The target is a bacterial integron gene cassette protein.

Target sequence: MPTYLYTKYFEEQVLKKRPYLKKEWCVEVVENPIKSEPQEHNRYRFWGRIPELDNRILRVVTLDDKVTIHNAFLDRRFKL

Starting nanobody (VHH), numbered sequentially rather than by an antibody scheme: EVQLVESGGGLVQPGGSLTLSCAASGFTFSQYTMAWYRQAPGKKRELVAGIDFGGNTGYMDSVKGRFTISRDNAKNSVYLQMNSLRAEDTAVYYCATDRTDSGSATTVWGQGTLVTVSS

Computed backbone of the complex, before any changes:
């Protein structure tokens, strides 16, 4: 298992403005996504269900290394 | 249209208290995370506190223990109780929410309310 890292933005902004987030959920989504794909700015995005949030879909965004977590939020519009 | 209207700002002495309010409309308020930000003159807008749809809260270290964020879903309102105010708390305070309906996070802001902490 790789050691996961977190950007300054994730720790200082994302986790505080979205208190429902847990770092453990973000790691689990990156490791076991139901979907993943590249996105703009050399980032990657991953989707996964979070049982503790009634199986809602969490989107997690990493840097190009796929181990530095940059952003995460509940994605209300995601469909397979 | 999403609207956020802040109120309750004013002039207060150091050590004083003030309560800010934010009235929200145009979305299902109870389902969204709310936050307060502030911007001092010549500074970047910074997060102050957040509150999620379950009532969990997060605070920047500089305000922890002095400020309390709360919400009332029946009134579509979010509040910031500010105690032990200091000169460095002088700023325009903005209510904000994340919009994730489009599959991306987009912050929506109010117009702001000014808090001045001065002798």
């Amino acid at each position: 298992m790789p050691t996961y890292l977190y950007t300054k933005y994730f720790e200082e902004q994302v986790l505080k403005k979205r208190p429902y987030l847990k770092k453990e959920w973000c790691v689990e989504v990156v490791e076991n996504p139901i979907k993943s794909e590249p996105q703009e700015h050399n980032r990657y995005r991953f989707w996964g269900r979070i049982p503790e949030l009634d199986n809602r879909i969490l989107r997690v965004v990493t840097l190009d290394d796929k181990v530095t977590i940059h952003n995460a939020f509940l994605d209300r519009r995601f469909k397979l | 249209e999403v609207q956020l209207v802040e109120s309750g700002g004013g002039l207060v002495q150091p050590g004083g208290s003030l309560t800010l309010s934010c009235a929200a409309s145009g979305f299902t308020f109870s389902q969204y995370t709310m936050a307060w930000y502030r911007q001092a003159p010549g500074k970047k807008r910074e997060l102050v506190a957040g509150i999620d749809f379950g009532g969990n809260t997060g605070y920047m270290d500089s305000v922890k223990g002095r400020f309390t964020i709360s919400r009332d879903n029946a009134k579509n309102s979010v509040y910031l109780q500010m105690n032990s105010l200091r000169a460095e708390d002088t700023a325009v305070y903005y209510c904000a929410t994340d919009r994730t309906d489009s599959g991306s996070a987009t912050t929506v802001w109010g117009q702001g309310t000014l808090v001045t902490v001065s002798s």

All structures and binding effects here are computed by a model, not measured.

What does F53Y/D101Y do to the starting nanobody? Its Phe53, in CDR2, rests against target Tyr20, Arg56 and Leu74, while its Asp101, in CDR3, only grazes target Arg76 and Arg77.

Result: A large predicted loss, so the starting design remains the parent sequence, the one on which variants are built. The model cannot place this variant reliably, and the pair alone does not show which replacement is responsible.

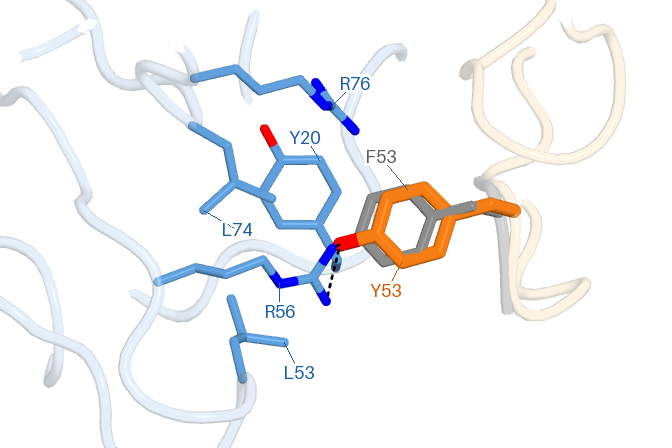
F53Y beside target Tyr20, Arg56 and Leu74, with the old side chain gray, the new one orange and target residues blue. Throughout, dashed lines are the polar contacts of just the one model drawn; the discussion ignores those that don't recur across predictions.

How do two tryptophans fare in Q31W/A105W? Binder Gln31, in CDR1, has a backbone hydrogen bond to target Arg76, and binder Ala105, in CDR3, lies against target Phe73.

Result: The variant is far inferior by the score, with no dependable binding geometry. One or both sites may lack room for so large a ring.

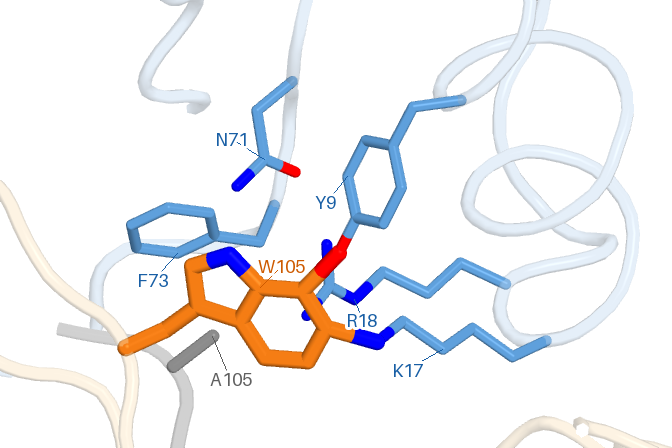
A105W with target Lys17, Arg18, Asn71 and Phe73.

What happens when D98E lengthens an acidic side chain in CDR3? Binder Asp98 forms a salt bridge with target Arg18.

Result: The replacement is predicted to be tolerated, with little change, and is not kept. Glu98 pairs with both Lys17 and Arg18 of the target, but the cost of ordering a more flexible side chain may offset the added bridge.

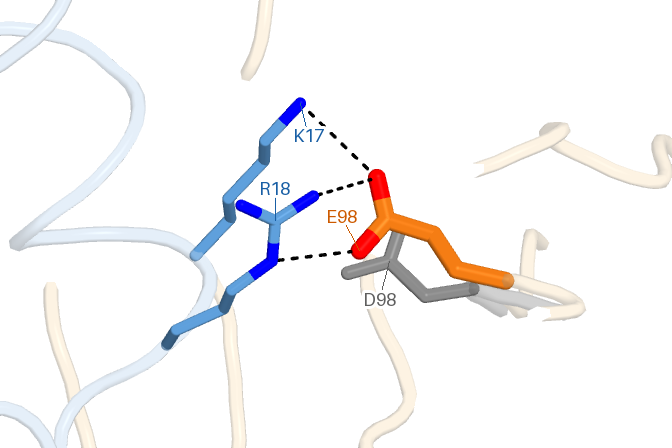
D98E with target Lys17 and Arg18.

What follows from F53S/G103D? Serine replaces the binder ring that meets target Tyr20, Arg56 and Leu74, and aspartate replaces a CDR3 glycine whose backbone hydrogen-bonds to target Arg59.

Result: The modelled interaction gets weaker, and the new contacts are uncertain. Lost ring packing or a more restricted loop could each account for it.

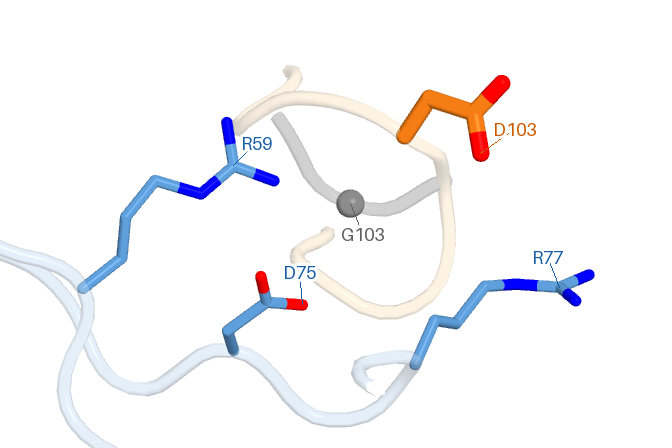
G103D with target Arg59, Asp75 and Arg77.

How does CDR2 respond to G58D? Binder Gly58 makes only faint contact with target Lys16 and Pro19.

Result: The replacement is predicted to be severely damaging, and no clear bound arrangement emerges. An acid near a lysine looks attractive, but this site may need glycine's small size or backbone freedom.

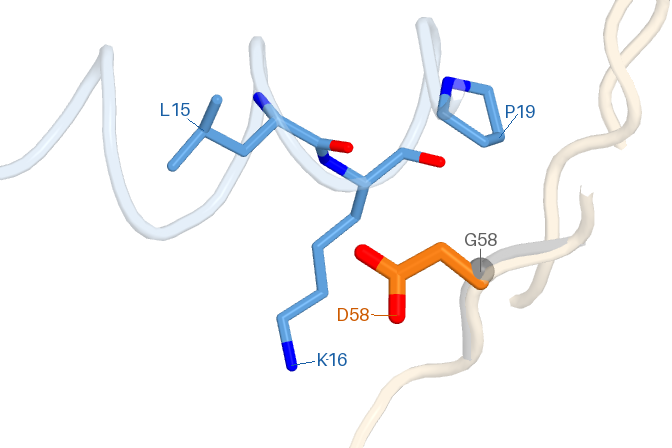
G58D laid onto the parent sequence's pose, near target Leu15, Lys16 and Pro19.

What does F53Y do on its own? It adds a hydroxyl to the binder ring that sits against target Tyr20, Arg56 and Leu74.

Result: The variant underperforms in silico and cannot be positioned with confidence. The hydroxyl may crowd the patch or be buried without a partner. The loss is smaller than with F53Y/D101Y, suggesting that D101Y adds harm in that pair.

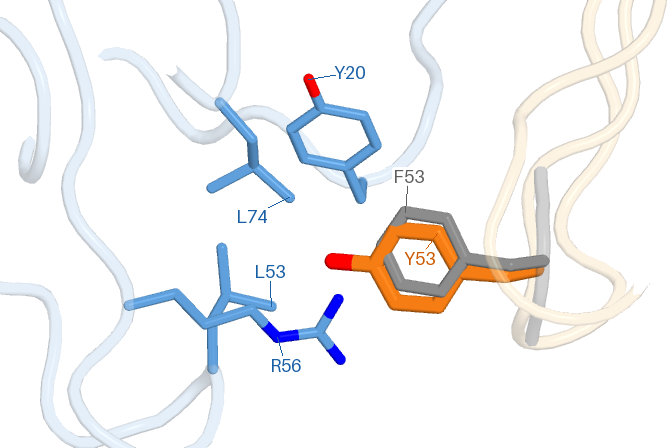
F53Y with target Tyr20, Leu53, Arg56 and Leu74.

What if D98Q/D101L neutralizes two CDR3 acids? Binder Asp98 pairs with target Arg18, and binder Asp101 brushes target Arg76 and Arg77.

Result: A large predicted loss, without a trustworthy complex to inspect. Removing negative charge opposite these arginines is a plausible cause, though the two replacements cannot be separated.

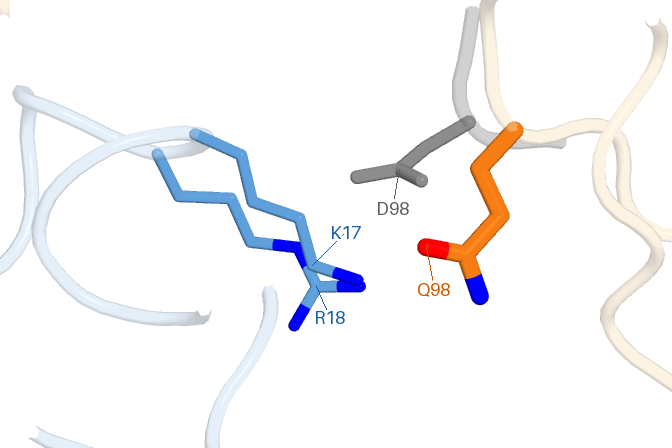
D98Q laid onto the parent sequence's pose, near target Lys17 and Arg18.

How does F53I/N56Y fare, with one aromatic ring removed from CDR2 and another added? Binder Phe53 contacts target Tyr20, Arg56 and Leu74, whereas binder Asn56 hardly reaches target Pro19.

Result: The modelled interaction gets much weaker, and its geometry is unresolved. Branched isoleucine may be a poor substitute for a flat ring, and Tyr56 may also interfere.

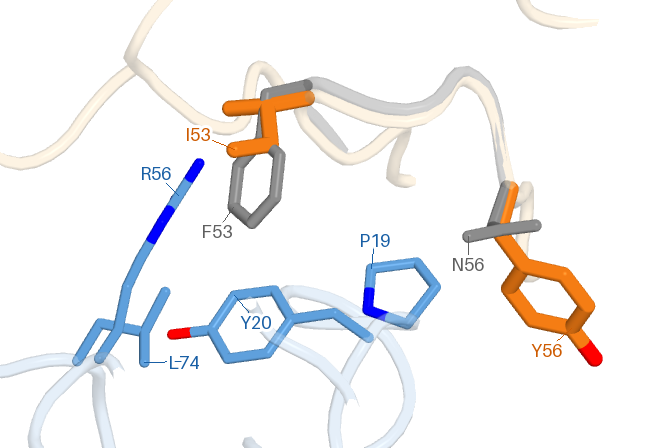
F53I/N56Y laid onto the parent sequence's pose, near target Pro19, Tyr20, Arg56 and Leu74.

What comes of adding charges to CDR2 with I51R/Y59E? Binder Ile51 lightly touches target Pro19, and binder Tyr59 has a backbone hydrogen bond to target Lys16.

Result: The variant is far inferior by the score and has no reliable placement. Position 51 usually faces into a nanobody's fold, so arginine might disturb the loop's support, but Glu59 could share the blame.

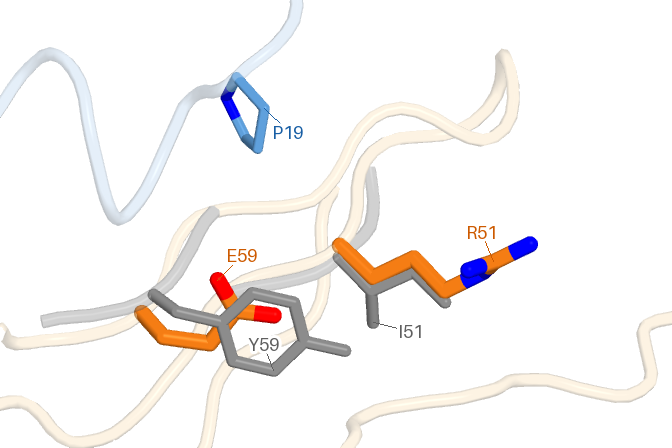
I51R/Y59E with target Pro19.

What does removing a CDR3 side chain with S104G do? Binder Ser104 has only marginal contact with target Arg59 and Phe73.

Result: A predicted gain, and this variant becomes the parent sequence. Gly104 skims the same residues, while the backbone hydrogen bond to target Arg59 passes from binder Gly103 to Asp101. Glycine may let the loop settle more comfortably.

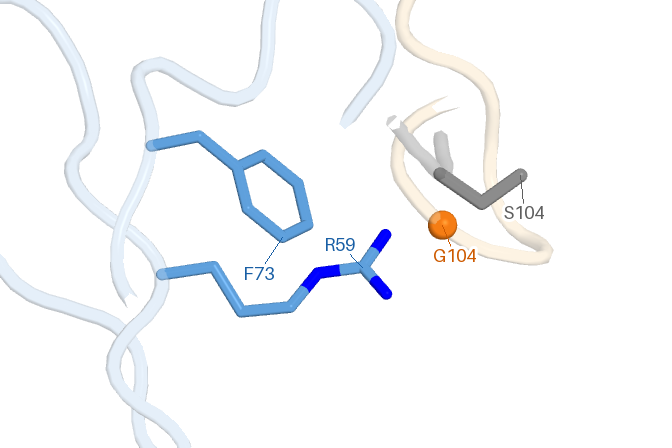
S104G with target Arg59 and Phe73.

How does the neighboring position respond to A105Y? The methyl group of binder Ala105 sits against target Phe73.

Result: The variant underperforms badly in silico, leaving its contacts undefined. Together with the earlier pair containing A105W, this suggests too little space for an aromatic side chain.

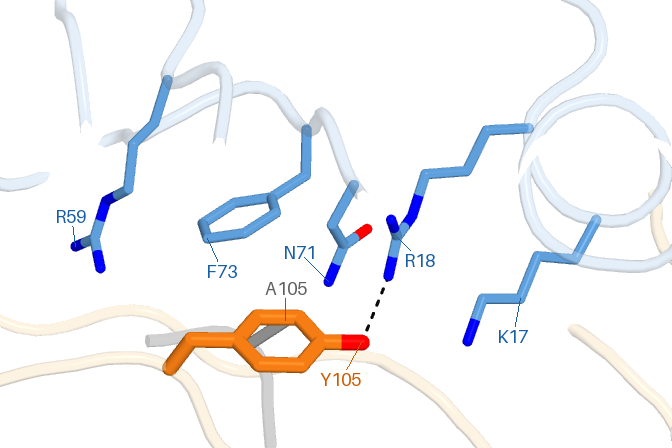
A105Y with target Lys17, Arg18, Arg59, Asn71 and Phe73.

Can leucine stand in for phenylalanine in F53L? The binder keeps a hydrophobic residue where its ring meets target Tyr20, Arg56 and Leu74.

Result: The replacement is predicted to be very damaging, with no convincing bound structure. Every alternative tried here, alone or paired, accompanies a loss, so the patch probably favors phenylalanine's particular shape over hydrophobicity alone.

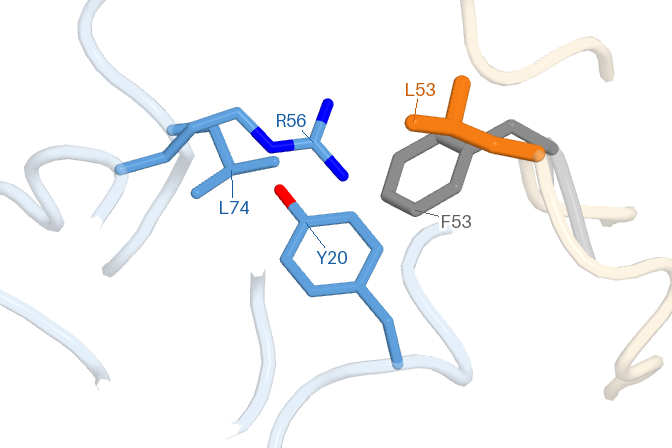
F53L with target Tyr20, Arg56 and Leu74.

What about an uncharged side chain at binder position 58, as in G58N? The glycine there just reaches target Lys16 and Pro19.

Result: The modelled interaction gets far weaker, and the binder's placement is uncertain. Since asparagine fares like aspartate, size or backbone geometry is a likelier cause than charge.

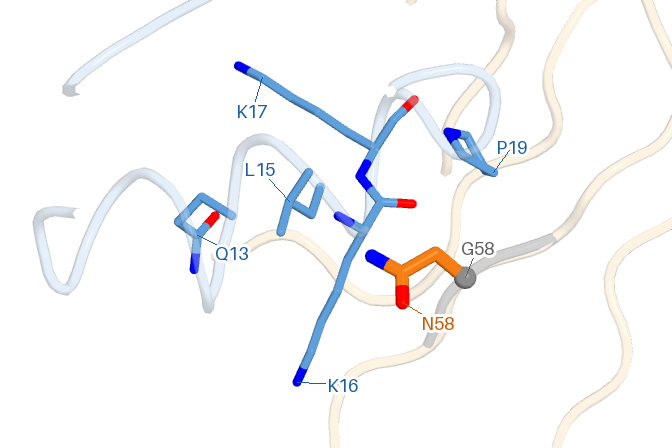
G58N laid onto the parent sequence's pose, near target Gln13, Lys16, Lys17 and Pro19.

What is the effect of Y59T/T107D? In the current parent sequence, Tyr59 of CDR2 only grazes target Lys16, and Thr107 of CDR3 has no consistent target contact.

Result: The variant outperforms the parent sequence in silico, and both replacements are carried forward. Binder Thr59 makes a backbone hydrogen bond to target Lys16, and the binder's framework Met60 now leans on that lysine. Asp107 has no steady partner, although its charge may suit this basic surface. Either replacement could contribute.

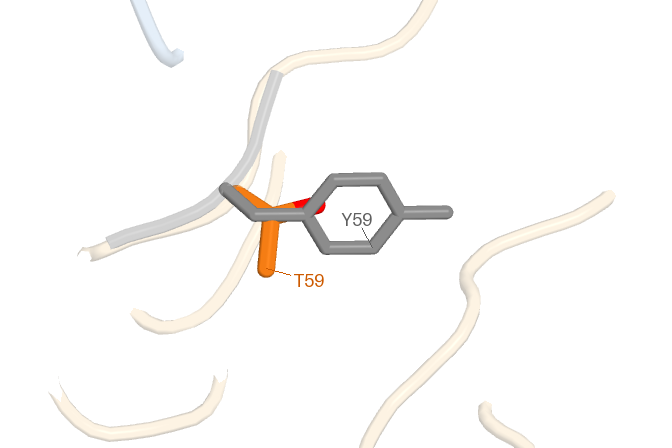
Y59T, with no target residue close enough to be drawn.

How does D98E behave in this updated background? Binder Asp98 still holds its salt bridge with target Arg18.

Result: The two sequences are about level by the score, and Asp98 stays. Glu98 again bridges target Lys17 and Arg18, showing that an extra contact need not bring a predicted gain.

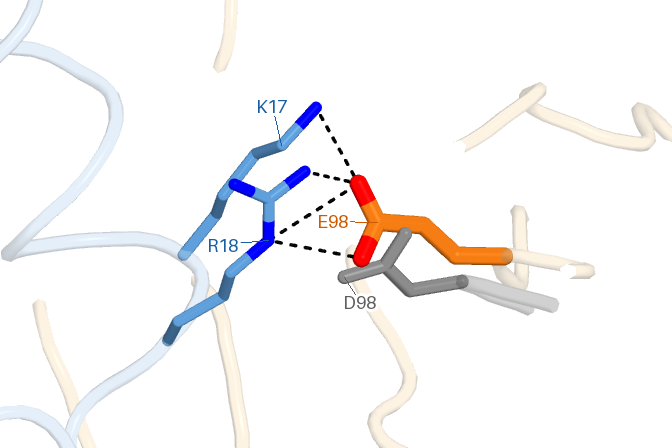
D98E beside target Lys17 and Arg18.

Does swapping a hydroxyl for a methyl with T57V matter? Binder Thr57, in CDR2, makes glancing contact with target Pro19.

Result: The modelled interaction is essentially unchanged, and the replacement is not adopted. Val57 touches target Pro19 just as lightly, so the hydroxyl probably contributes little.

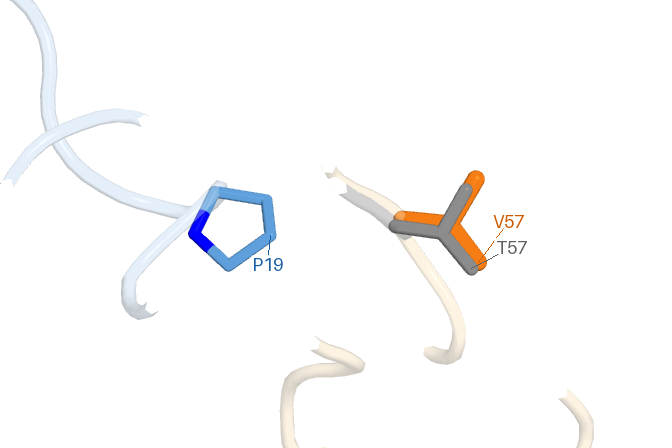
T57V with target Pro19.

What does a longer, polar side chain do in A35Q? Binder Ala35, at the end of CDR1, has no persistent contact with the target.

Result: The replacement is predicted to be advantageous and joins the parent sequence. Gln35 lies against target Lys17 and hydrogen-bonds to its backbone. Glutamine appears to span a gap that alanine cannot.

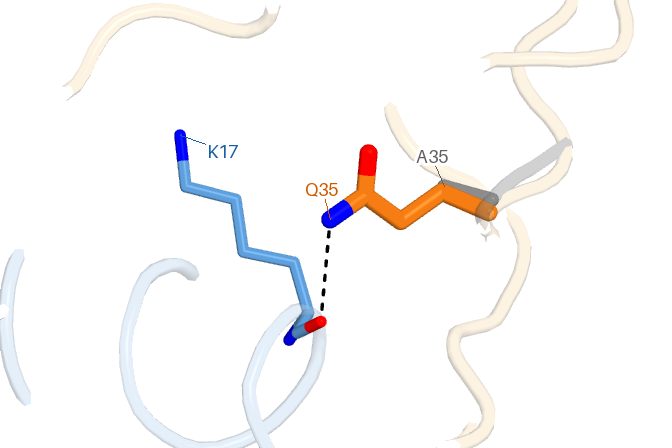
A35Q with target Lys17.

What happens if T59Y restores the original tyrosine? Binder Thr59 has a backbone hydrogen bond to target Lys16.

Result: The reversal is about neutral in silico, and Thr59 is retained. Tyr59 only brushes target Lys16, and binder Met60 loses its packing there, so the contacts do not explain the outcome. This hints that Asp107 has a part in the earlier paired gain, although T107D is never tested alone.

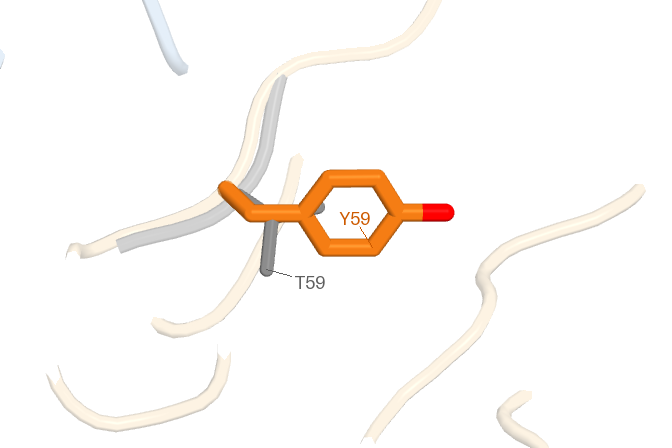
T59Y, with no target residue near enough to show.

The best design overall carries A35Q/Y59T/S104G/T107D. It is far superior to the start by the score, and its interface is predicted with moderate confidence.

Final sequence: EVQLVESGGGLVQPGGSLTLSCAASGFTFSQYTMQWYRQAPGKKRELVAGIDFGGNTGTMDSVKGRFTISRDNAKNSVYLQMNSLRAEDTAVYYCATDRTDSGGATDVWGQGTLVTVSS

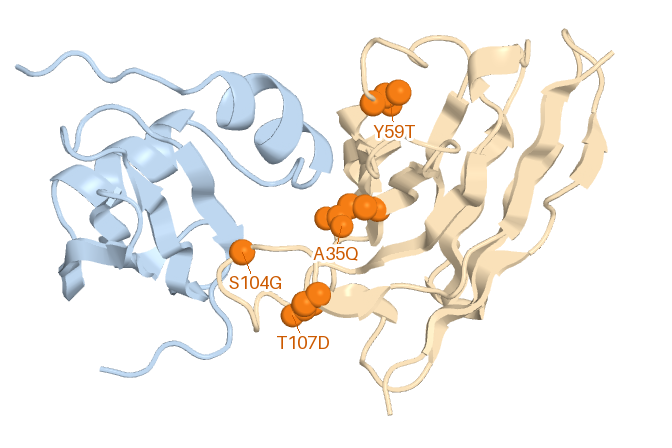
The whole final complex, with the target pale blue, the binder pale orange and the side chains that differ from the start as orange spheres.

What, then, does this target want from a binder? The predictions favor phenylalanine at binder position 53, against target Tyr20, Leu53, Arg56 and Leu74. They also favor acids facing the target's basic residues: binder Asp61, Asp98 and Asp101 pair with target Lys16, Arg18 and Arg77, respectively, in the final model. Glutamate serves about equally well at 98.

Glutamine is favored at binder position 35, where it reaches target Lys17, and glycine at 104, whose backbone hydrogen-bonds to target Arg18 in the final complex. Binder Thr59 and Asp107 are favored as a pair, although tyrosine is tolerated at 59. Other modelled contacts come from binder residues never varied alone: Gln31 and Tyr32 meet target Arg76, Leu47 covers target Gln13, Lys16 and Lys17, Met60 touches target Lys16, and Asp52 engages target Pro19 and Tyr20.

The predictions argue against replacing binder Phe53, putting aspartate or asparagine in place of Gly58, or adding an aromatic ring at 105. On the less direct evidence of paired replacements, they also disfavor neutralizing Asp98 and Asp101 together, or introducing charges at both 51 and 59.